The target was the ISSpo8 transposase of Streptococcus equi.

Target sequence: MMTFEFTSLFDLQTAFPTEQACINHLENIIWGDVVISPFDATSKVYKCKGNKYRCKNTGKYFTVKTGTLFDNTKIKLQKWFMAIWLVTSHKRGISSVQLSKEIAVTQKTAWFMLQRIRKCFGSEN

Starting antibody Fv, with heavy (HC) and light (LC) chains each numbered sequentially: VH: QITLKESGPTLVKPTQTLTLTCTFSGFSLEDPKNIVSWIRQPPGKALEWLALITYYYAPQNNPSLKSRLTVTKDTSKNQVVLTMTNMDPVDTATYYCARRYQEHGLDYWGQGTLVTVSS VL: DIQMTQSPSSLSTSVGDRVTITCRASQGIDNDLAWYQQKPGKAPKLLIYEATNLLSGVASRFSGSGSGTDFTFTISSLQPEDVATYFCQQRDSTVLTFGQGTKLEIK

Predicted starting complex, target first:
Amino acid sequence: MMTFEFTSLFDLQTAFPTEQACINHLENIIWGDVVISPFDATSKVYKCKGNKYRCKNTGKYFTVKTGTLFDNTKIKLQKWFMAIWLVTSHKRGISSVQLSKEIAVTQKTAWFMLQRIRKCFGSEN
Amino acid sequence: QITLKESGPTLVKPTQTLTLTCTFSGFSLEDPKNIVSWIRQPPGKALEWLALITYYYAPQNNPSLKSRLTVTKDTSKNQVVLTMTNMDPVDTATYYCARRYQEHGLDYWGQGTLVTVSS
Amino acid sequence: DIQMTQSPSSLSTSVGDRVTITCRASQGIDNDLAWYQQKPGKAPKLLIYEATNLLSGVASRFSGSGSGTDFTFTISSLQPEDVATYFCQQRDSTVLTFGQGTKLEIK
């Protein structure tokens, strides 16, 4: 699954300073140079405005977040990247209290993010 | 270079579950351009697409077979596994795994394995 | 599902002849069509993708044309090694479907 190779959280923030930088990174990691529909992997895809795409075969619209752990999220991708890095960098794991402090979200939001991250990493096998 | 090989039982009794493993080399599913597909061909009949799997997305299964199909992967072993429940004599076929790369069709195929379903 | 109908179902012709096989889709599929060759006991071999694009390493005597619902596969000059079953496959929908095949033989 997706991981980050940084020595500090500061270096991660420097590498991904904007939401668009995070989107570009996801597009590169998940698709590379060929956009793939989460609804039909064999379909042609049309690029639309605002980092959106349309799957020809299904007519459905999507973004790089669709069908991933980031699906339908309003939480900034930079915060998701920080959370993933913190989870993968802590040998004992990280609590929702600690994560909420590290990325400046509510504890409820941090708990939600941890559940998605753990589900995604546990399902890769 | 690029190879795929199907392995698993060649004889299955009706109602049993079939498990086939596709082991491939020369490419990785971590490259999003690679799609691994399962296709079968009953003796003397047309090819039928069963399912496909990518690295990041849930598998796509042929709806005519609905919940009978499960496709999983082990990226570290370069393996894709097809599980098909409640086998019936009409499911007797040669089963193939094949790779699709980018906008091409299925450019590399395994040799196929004949699975016979009979009492 | 999109049905793919091939014509003829079988064909017997002479070495050097031009061979034409057609494939018709039950609805428009633009150019989302591939052609395969399958020899007895062997896995299929991809020849043409997106209706007209010859895959690298495939002999130039093979060609494809068409769009929409009607597609044609042509062998400009039949060779002995071309004896096989040929079939089309669409990928314009989430359910991929194949034509029933055209068996090509030499007189």
């Amino acid at each position: 699954m997706m991981t980050f190779e940084f020595t500090s959280l500061f270096d991660l923030q420097t590498a991904f300073p904007t939401e668009q930088a995070c989107i570009n990174h996801l597009e590169n990691i998940i698709w590379g140079d060929v956009v793939i529909s989460p609804f039909d992997a064999t379909s042609k895809v049309y690029k639309c405005k605002g980092n959106k795409y349309r799957c020809k075969n299904t007519g459905k619209y999507f973004t790089v977040k669709t069908g991933t752990l980031f699906d339908n999220t309003k939480i900034k991708l930079q915060k998701w990247f920080m959370a993933i890095w913190l989870v993968t960098s802590h040998k004992r794991g990280i609590s929702s209290v600690q994560l909420s402090k590290e990325i400046a979200v509510t504890q409820k939001t941090a708990w939600f993010m941890l559940q998605r991250i753990r589900k995604c990493f546990g399902s890769e096998n | 270079q690029i190879t795929l090989k199907e392995s698993g039982p060649t004889l299955v009794k009706p109602t049993q579950t079939l498990t086939l493993t596709c082991t491939f080399s020369g490419f990785s599913l971590e490259d999003p351009k690679n799609i691994v597909s399962w296709i079968r061909q009953p003796p003397g009949k047309a090819l039928e697409w069963l399912a496909l799997i990518t690295y990041y997305y849930a598998p796509q299964n042929n709806p005519s077979l609905k919940s009978r199909l499960t496709v999983t992967k082990d990226t570290s072993k370069n393996q894709v596994v097809l599980t098909m429940t409640n086998m019936d004599p009409v499911d007797t076929a040669t089963y193939y795994c094949a790779r699709r790369y980018q906008e091409h069709g299925l450019d590399y195929w395994g040799q196929g394995t004949l699975v016979t379903v009979s009492s | 599902d999109i049905q793919m109908t091939q014509s003829p179902s079988s064909l017997s012709t002479s070495v050097g002849d031009r061979v034409t096989i057609t494939c018709r889709a039950s609805q428009g599929i633009d150019n989302d069509l591939a052609w395969y060759q399958q020899k007895p006991g062997k896995a299929p071999k991809l020849l043409i993708y997106e209706a007209t694009n010859l895959l690298s390493g495939v002999a130039s005597r093979f060609s494809g044309s068409g769009s929409g619902t009607d597609f044609t596969f042509t062998i400009s000059s039949l060779q002995p090694e071309d004896v096989a079953t040929y079939f089309c496959q669409q990928r314009d929908s989430t359910v991929l479907t194949f034509g029933q095949g055209t068996k090509l033989e030499i007189k």

Every structure and effect on binding described here came from computation, not experiment.

The first design combined HC Tyr57Val and LC Asp92Gln. In CDR-H2, HC Tyr57 had hydrogen-bonded to target Trp31 and rested against target Ile36 and Pro38, while LC Asp92 in CDR-L3 had formed a salt bridge with target Lys56. Judged against the running best, then the starting Fv, the pair conferred greatly diminished predicted binding. No reliable bound structure emerged. Valine lacks the ring and hydroxyl, and glutamine the charge, so either mutation could have been responsible.

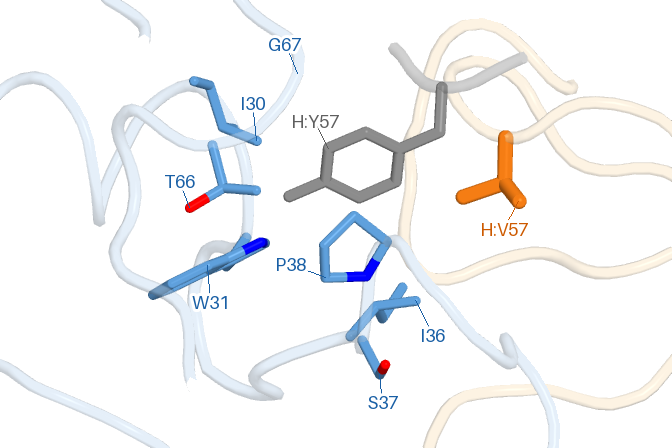
HC Tyr57Val near target Trp31, Ile36 and Pro38, with the old side chain in gray, the new one in orange and target residues in blue. Dashes in these pictures mark polar contacts in a single prediction; only those that persist from model to model count as bonds in the text.

HC Tyr57His came next, together with LC Thr94Lys, which replaced a CDR-L3 threonine lying against target Asp40. The pair seemed to leave predicted affinity far lower, and the binder could not be placed with confidence. Histidine is aromatic but may have been too short to stand in for tyrosine, while lysine may have been too large for its site despite the nearby negative charge.

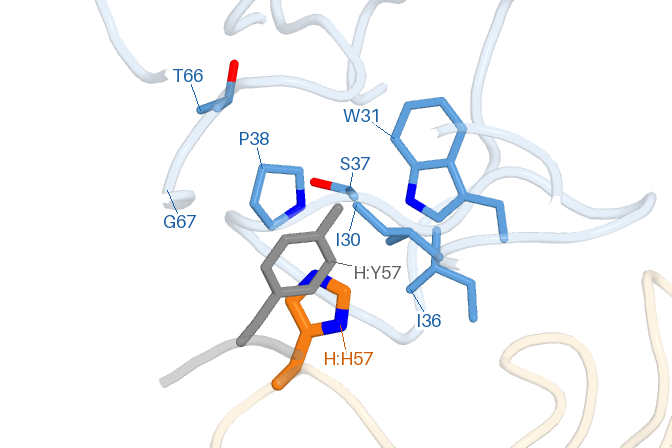
HC Tyr57His beside target Trp31, Ile36 and Pro38.

HC Tyr57Ile was paired with HC Arg100Ser, at a CDR-H3 position that had packed against target Thr42. Modelled target engagement was sharply reduced relative to the running best. The complex was too uncertain to assign contacts. Both mutations shortened side chains that had touched the target, so lost packing at either site was a plausible cause.

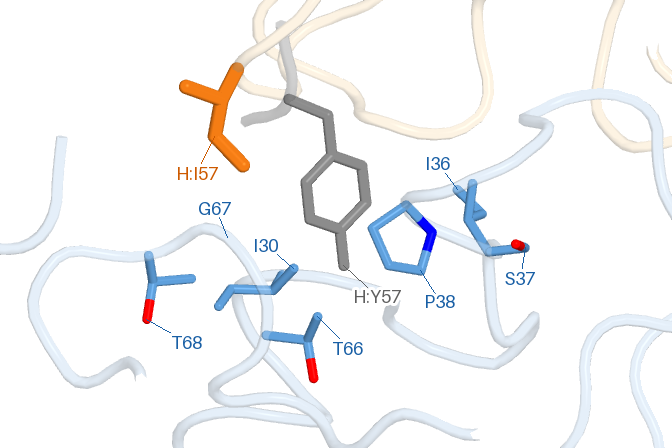
HC Tyr57Ile with target Ile36, Ser37 and Pro38.

Another design joined HC Pro32Gly to LC Thr94Ser. The CDR-H1 proline had leaned on target Trp31, and the threonine on target Asp40. The binder with both mutations was predicted to underperform the running best by a wide margin, and it had no dependable binding orientation. Glycine may have loosened the loop, and serine lacks a methyl group that could have helped packing, but this design alone could not separate the two effects.

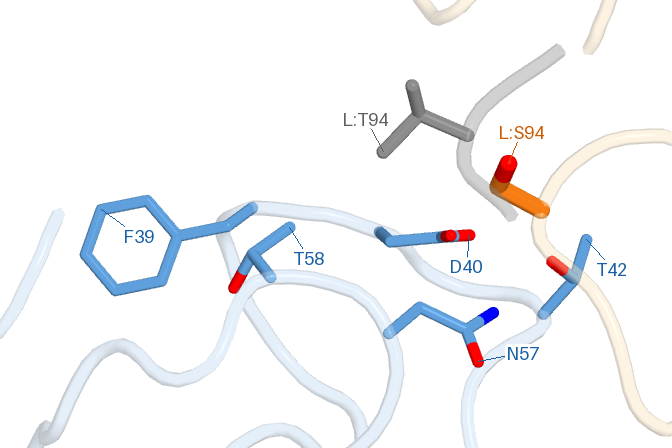
LC Thr94Ser near target Phe39, Asp40 and Asn57.

HC Ile35Phe and LC Asp32Glu changed a CDR-H1 residue touching target Ala41 and a CDR-L1 residue salt-bridged to target Lys44 and Lys56. Judged against the running best, they conferred diminished predicted binding. The model gave no trustworthy view of the new contacts. Each mutation kept the chemical character but added size, suggesting that at least one site had little room to spare.

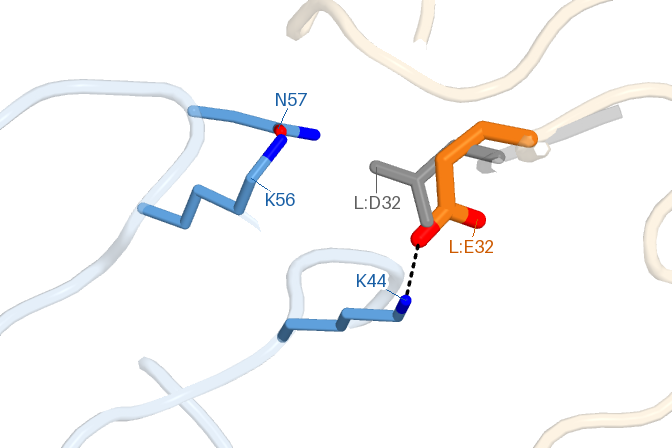
LC Asp32Glu with target Lys44, Lys56 and Asn57.

HC Pro32Gly was then made alone, removing the ring that had met target Trp31. It appeared to leave computed affinity lower. The glycine only grazed target Ile30 and Ile36, so proline had probably supplied useful nonpolar surface, backbone stiffness or both. The drop was smaller than with LC Thr94Ser included, which implied that the serine had added a cost in that pairing.

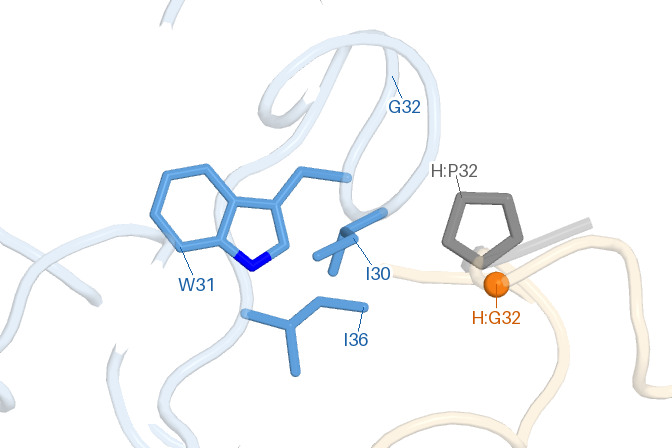
HC Pro32Gly beside target Ile30, Trp31 and Ile36.

HC Tyr57Gln, also a single mutation, put a flexible amide where the tyrosine had met target Trp31, Ile36 and Pro38. Its predicted effect on target engagement was a large reduction relative to the running best, with no well-defined complex. This isolated the importance of HC Tyr57. Glutamine can form hydrogen bonds too, so the site probably depended on a broad ring that both packed and held a polar group at a suitable distance.

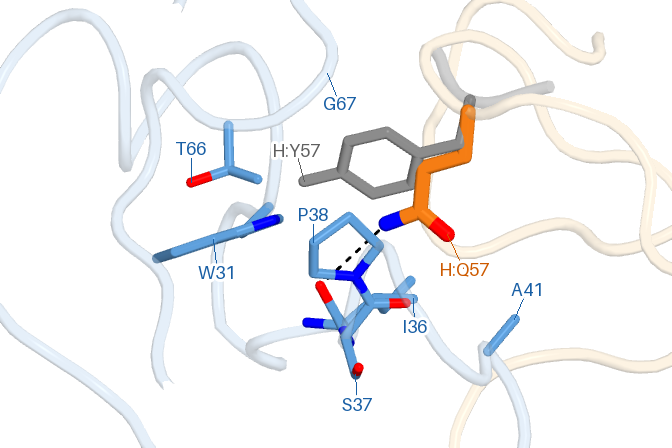
HC Tyr57Gln among target Trp31, Ile36 and Pro38.

The next design carried HC Lys33Arg and LC Glu50His. The CDR-H1 lysine had formed a salt bridge with target Asp33 and lain against target Val34, while the CDR-L2 glutamate had only brushed target Lys44. This binder was expected to fall far short of the running best, and its placement on the target was uncertain. The bulkier arginine may have fitted poorly, or removing a negative charge near target Lys44 may have mattered more than the faint contact suggested.

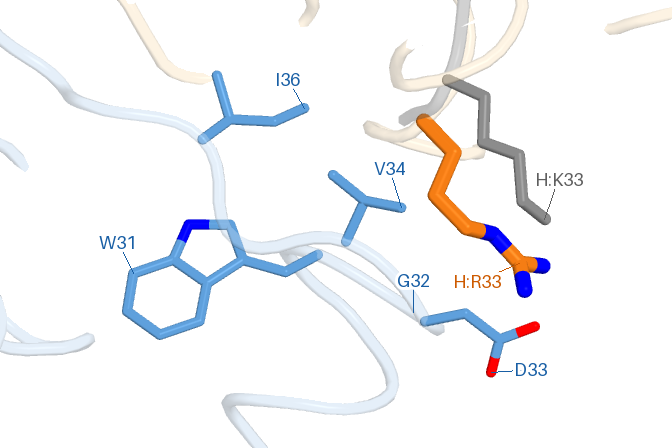
HC Lys33Arg near target Trp31, Asp33 and Val34.

HC Tyr57Asn was combined with LC Asp30Leu, which replaced a CDR-L1 salt-bridge partner of target Lys56. Against the running best, the mutations conferred much weaker predicted binding. No convincing complex was obtained. Losing the tyrosine ring might have sufficed, so the cost of exchanging a carboxylate for a nonpolar group beside a lysine remained unknown.

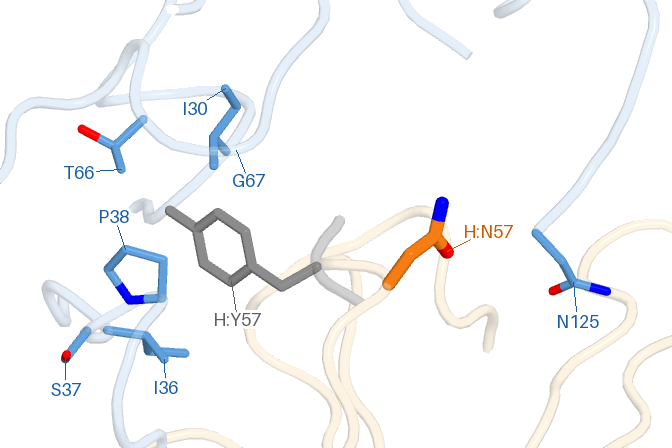
HC Tyr57Asn with target Ile30, Ile36 and Pro38.

HC Tyr56Leu altered the neighbouring CDR-H2 tyrosine, which had sat against target Ile30. It seemed to leave predicted affinity about where it was, and the starting Fv remained the running best. Leucine kept the contact with target Ile30, suggesting that this packing did not require an aromatic ring.

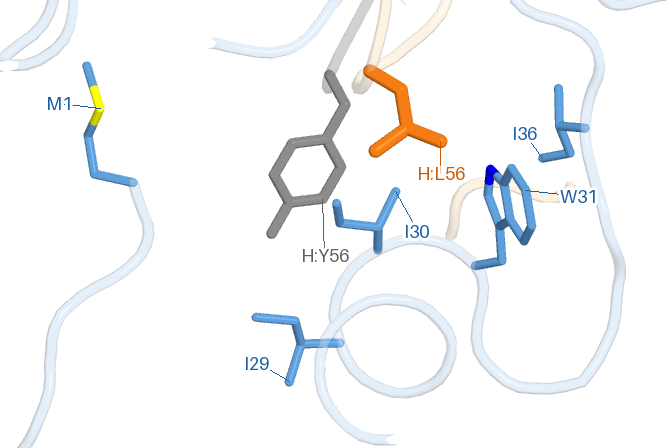
HC Tyr56Leu beside target Ile29, Ile30 and Trp31.

HC Tyr56His changed the same partner of target Ile30, this time alongside HC Tyr101Thr, at a CDR-H3 position with no consistent target contact. Modelled target engagement improved relative to the running best, and both mutations were carried forward. HC His56 still packed against target Ile30, and HC Thr101 made no lasting contact. Next to it, HC Gln102 now rested on target Ser43 and hydrogen-bonded to its backbone, while the salt bridge from HC Lys33 to target Asp33 disappeared. The smaller threonine may have let CDR-H3 settle closer, although neither mutation could be credited separately.

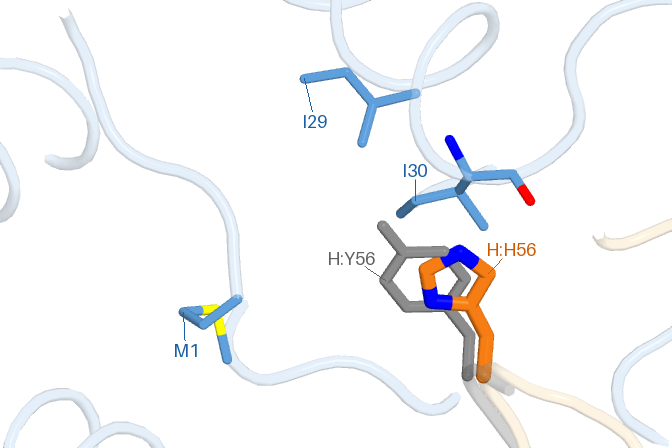
HC Tyr56His with target Met1, Ile29 and Ile30.

On that background, HC Leu52Val shortened a CDR-H2 residue in marginal contact with target Ala41 and Thr42. The binder with this mutation was predicted to underperform the running best, so leucine stayed. Valine packed against target Thr42, HC Gln102 reached target Val34, and LC Ser93 gained a backbone hydrogen bond with target Asn57. HC Gln60 traded its hydrogen bond to target Asp40 for one to the backbone of target Phe39. That trade may have been unfavorable, but the contacts did not clearly explain the decline.

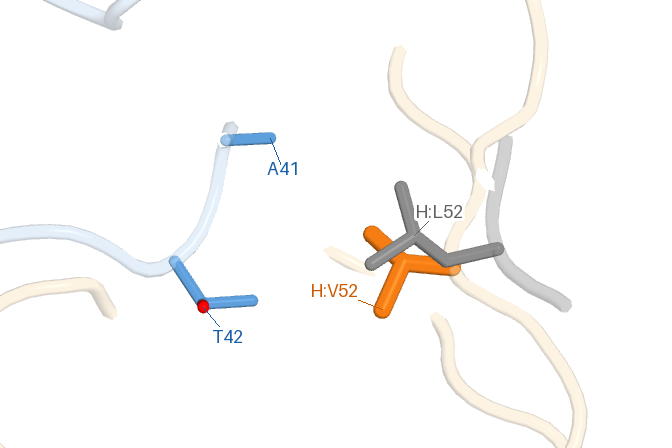
HC Leu52Val near target Ala41 and Thr42.

HC Ile35Leu moved the branch point of the side chain touching target Ala41. It appeared to leave computed affinity lower and was not kept. Leucine still met target Ala41, but HC Gln102 no longer packed against target Ser43. The shape of isoleucine may therefore have helped support CDR-H3, an idea compatible with the earlier design containing HC Ile35Phe.

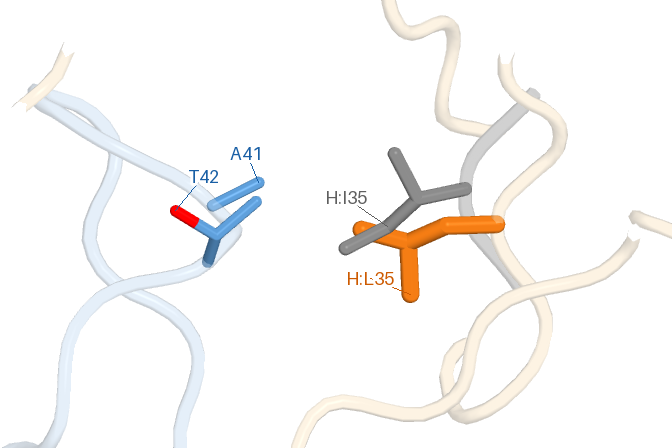
HC Ile35Leu beside target Ala41 and Thr42.

HC Arg100Phe exchanged the long, charged side chain lying on target Thr42 for an aromatic ring. Judged against the running best, it conferred improved predicted binding and was retained. Phenylalanine kept the contact with target Thr42. HC Gln102 gave up its packing against target Ser43 but gained packing against target Val34 and a hydrogen bond to the backbone of target Ala41, and LC Asp32 now also packed against target Lys44. The position probably needed bulk more than charge, which would also fit the poor showing of the design containing HC Arg100Ser, although that one had lost HC Tyr57 too.

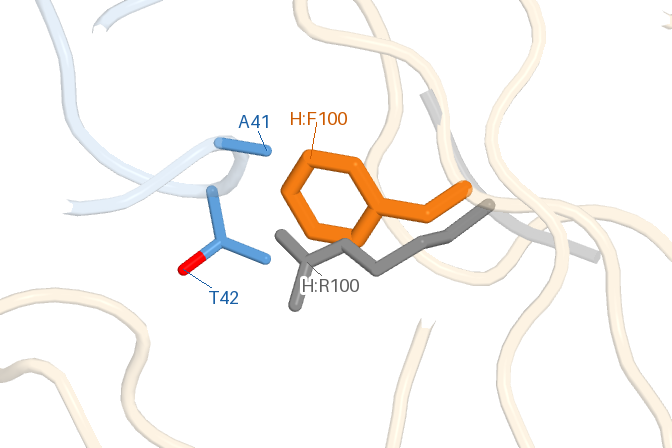
HC Arg100Phe with target Ala41 and Thr42.

The best design overall carried HC Tyr56His, HC Arg100Phe and HC Tyr101Thr. It was predicted to bind far better than the starting Fv, with a confidently modelled interface.

Its sequence was: VH: QITLKESGPTLVKPTQTLTLTCTFSGFSLEDPKNIVSWIRQPPGKALEWLALITYHYAPQNNPSLKSRLTVTKDTSKNQVVLTMTNMDPVDTATYYCARFTQEHGLDYWGQGTLVTVSS VL: DIQMTQSPSSLSTSVGDRVTITCRASQGIDNDLAWYQQKPGKAPKLLIYEATNLLSGVASRFSGSGSGTDFTFTISSLQPEDVATYFCQQRDSTVLTFGQGTKLEIK

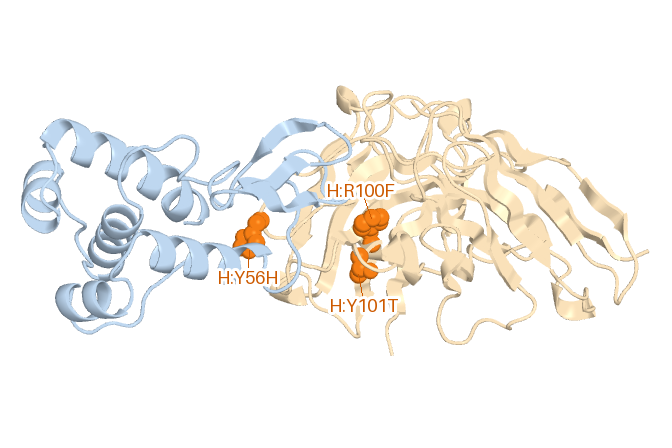
The whole final complex, with the target in pale blue, the binder in pale orange and side chains that differ from the start as orange spheres.

Taken together, the predictions favored a heavy chain that covered the target's nonpolar residues from Ile30 to Pro38. The clearest preferences were tyrosine at HC 57, offering both a ring and a hydrogen bond, and proline at HC 32. HC 56 was more permissive, and its histidine in the best design packed against target Ile30 while hydrogen-bonding to the backbone of target Ile29 and Ile30. Around target Ala41 to Ser43, the models favored isoleucine at HC 35, leucine at HC 52 and phenylalanine at HC 100, with HC Gln60 and Gln102 bonding to the target backbone.

On the light chain, the favored design met target Lys44 and Lys56 with the acidic LC Asp30, Asp32, Glu50 and Asp92, and kept LC Thr94 against target Asp40. Those acids were only mutated alongside other residues, so their individual worth was unresolved. The predictions argued against replacing HC Tyr57, putting glycine at HC 32 or assuming that similar aliphatic residues were interchangeable at HC 35 and 52, and, more tentatively, against disturbing the acidic cluster.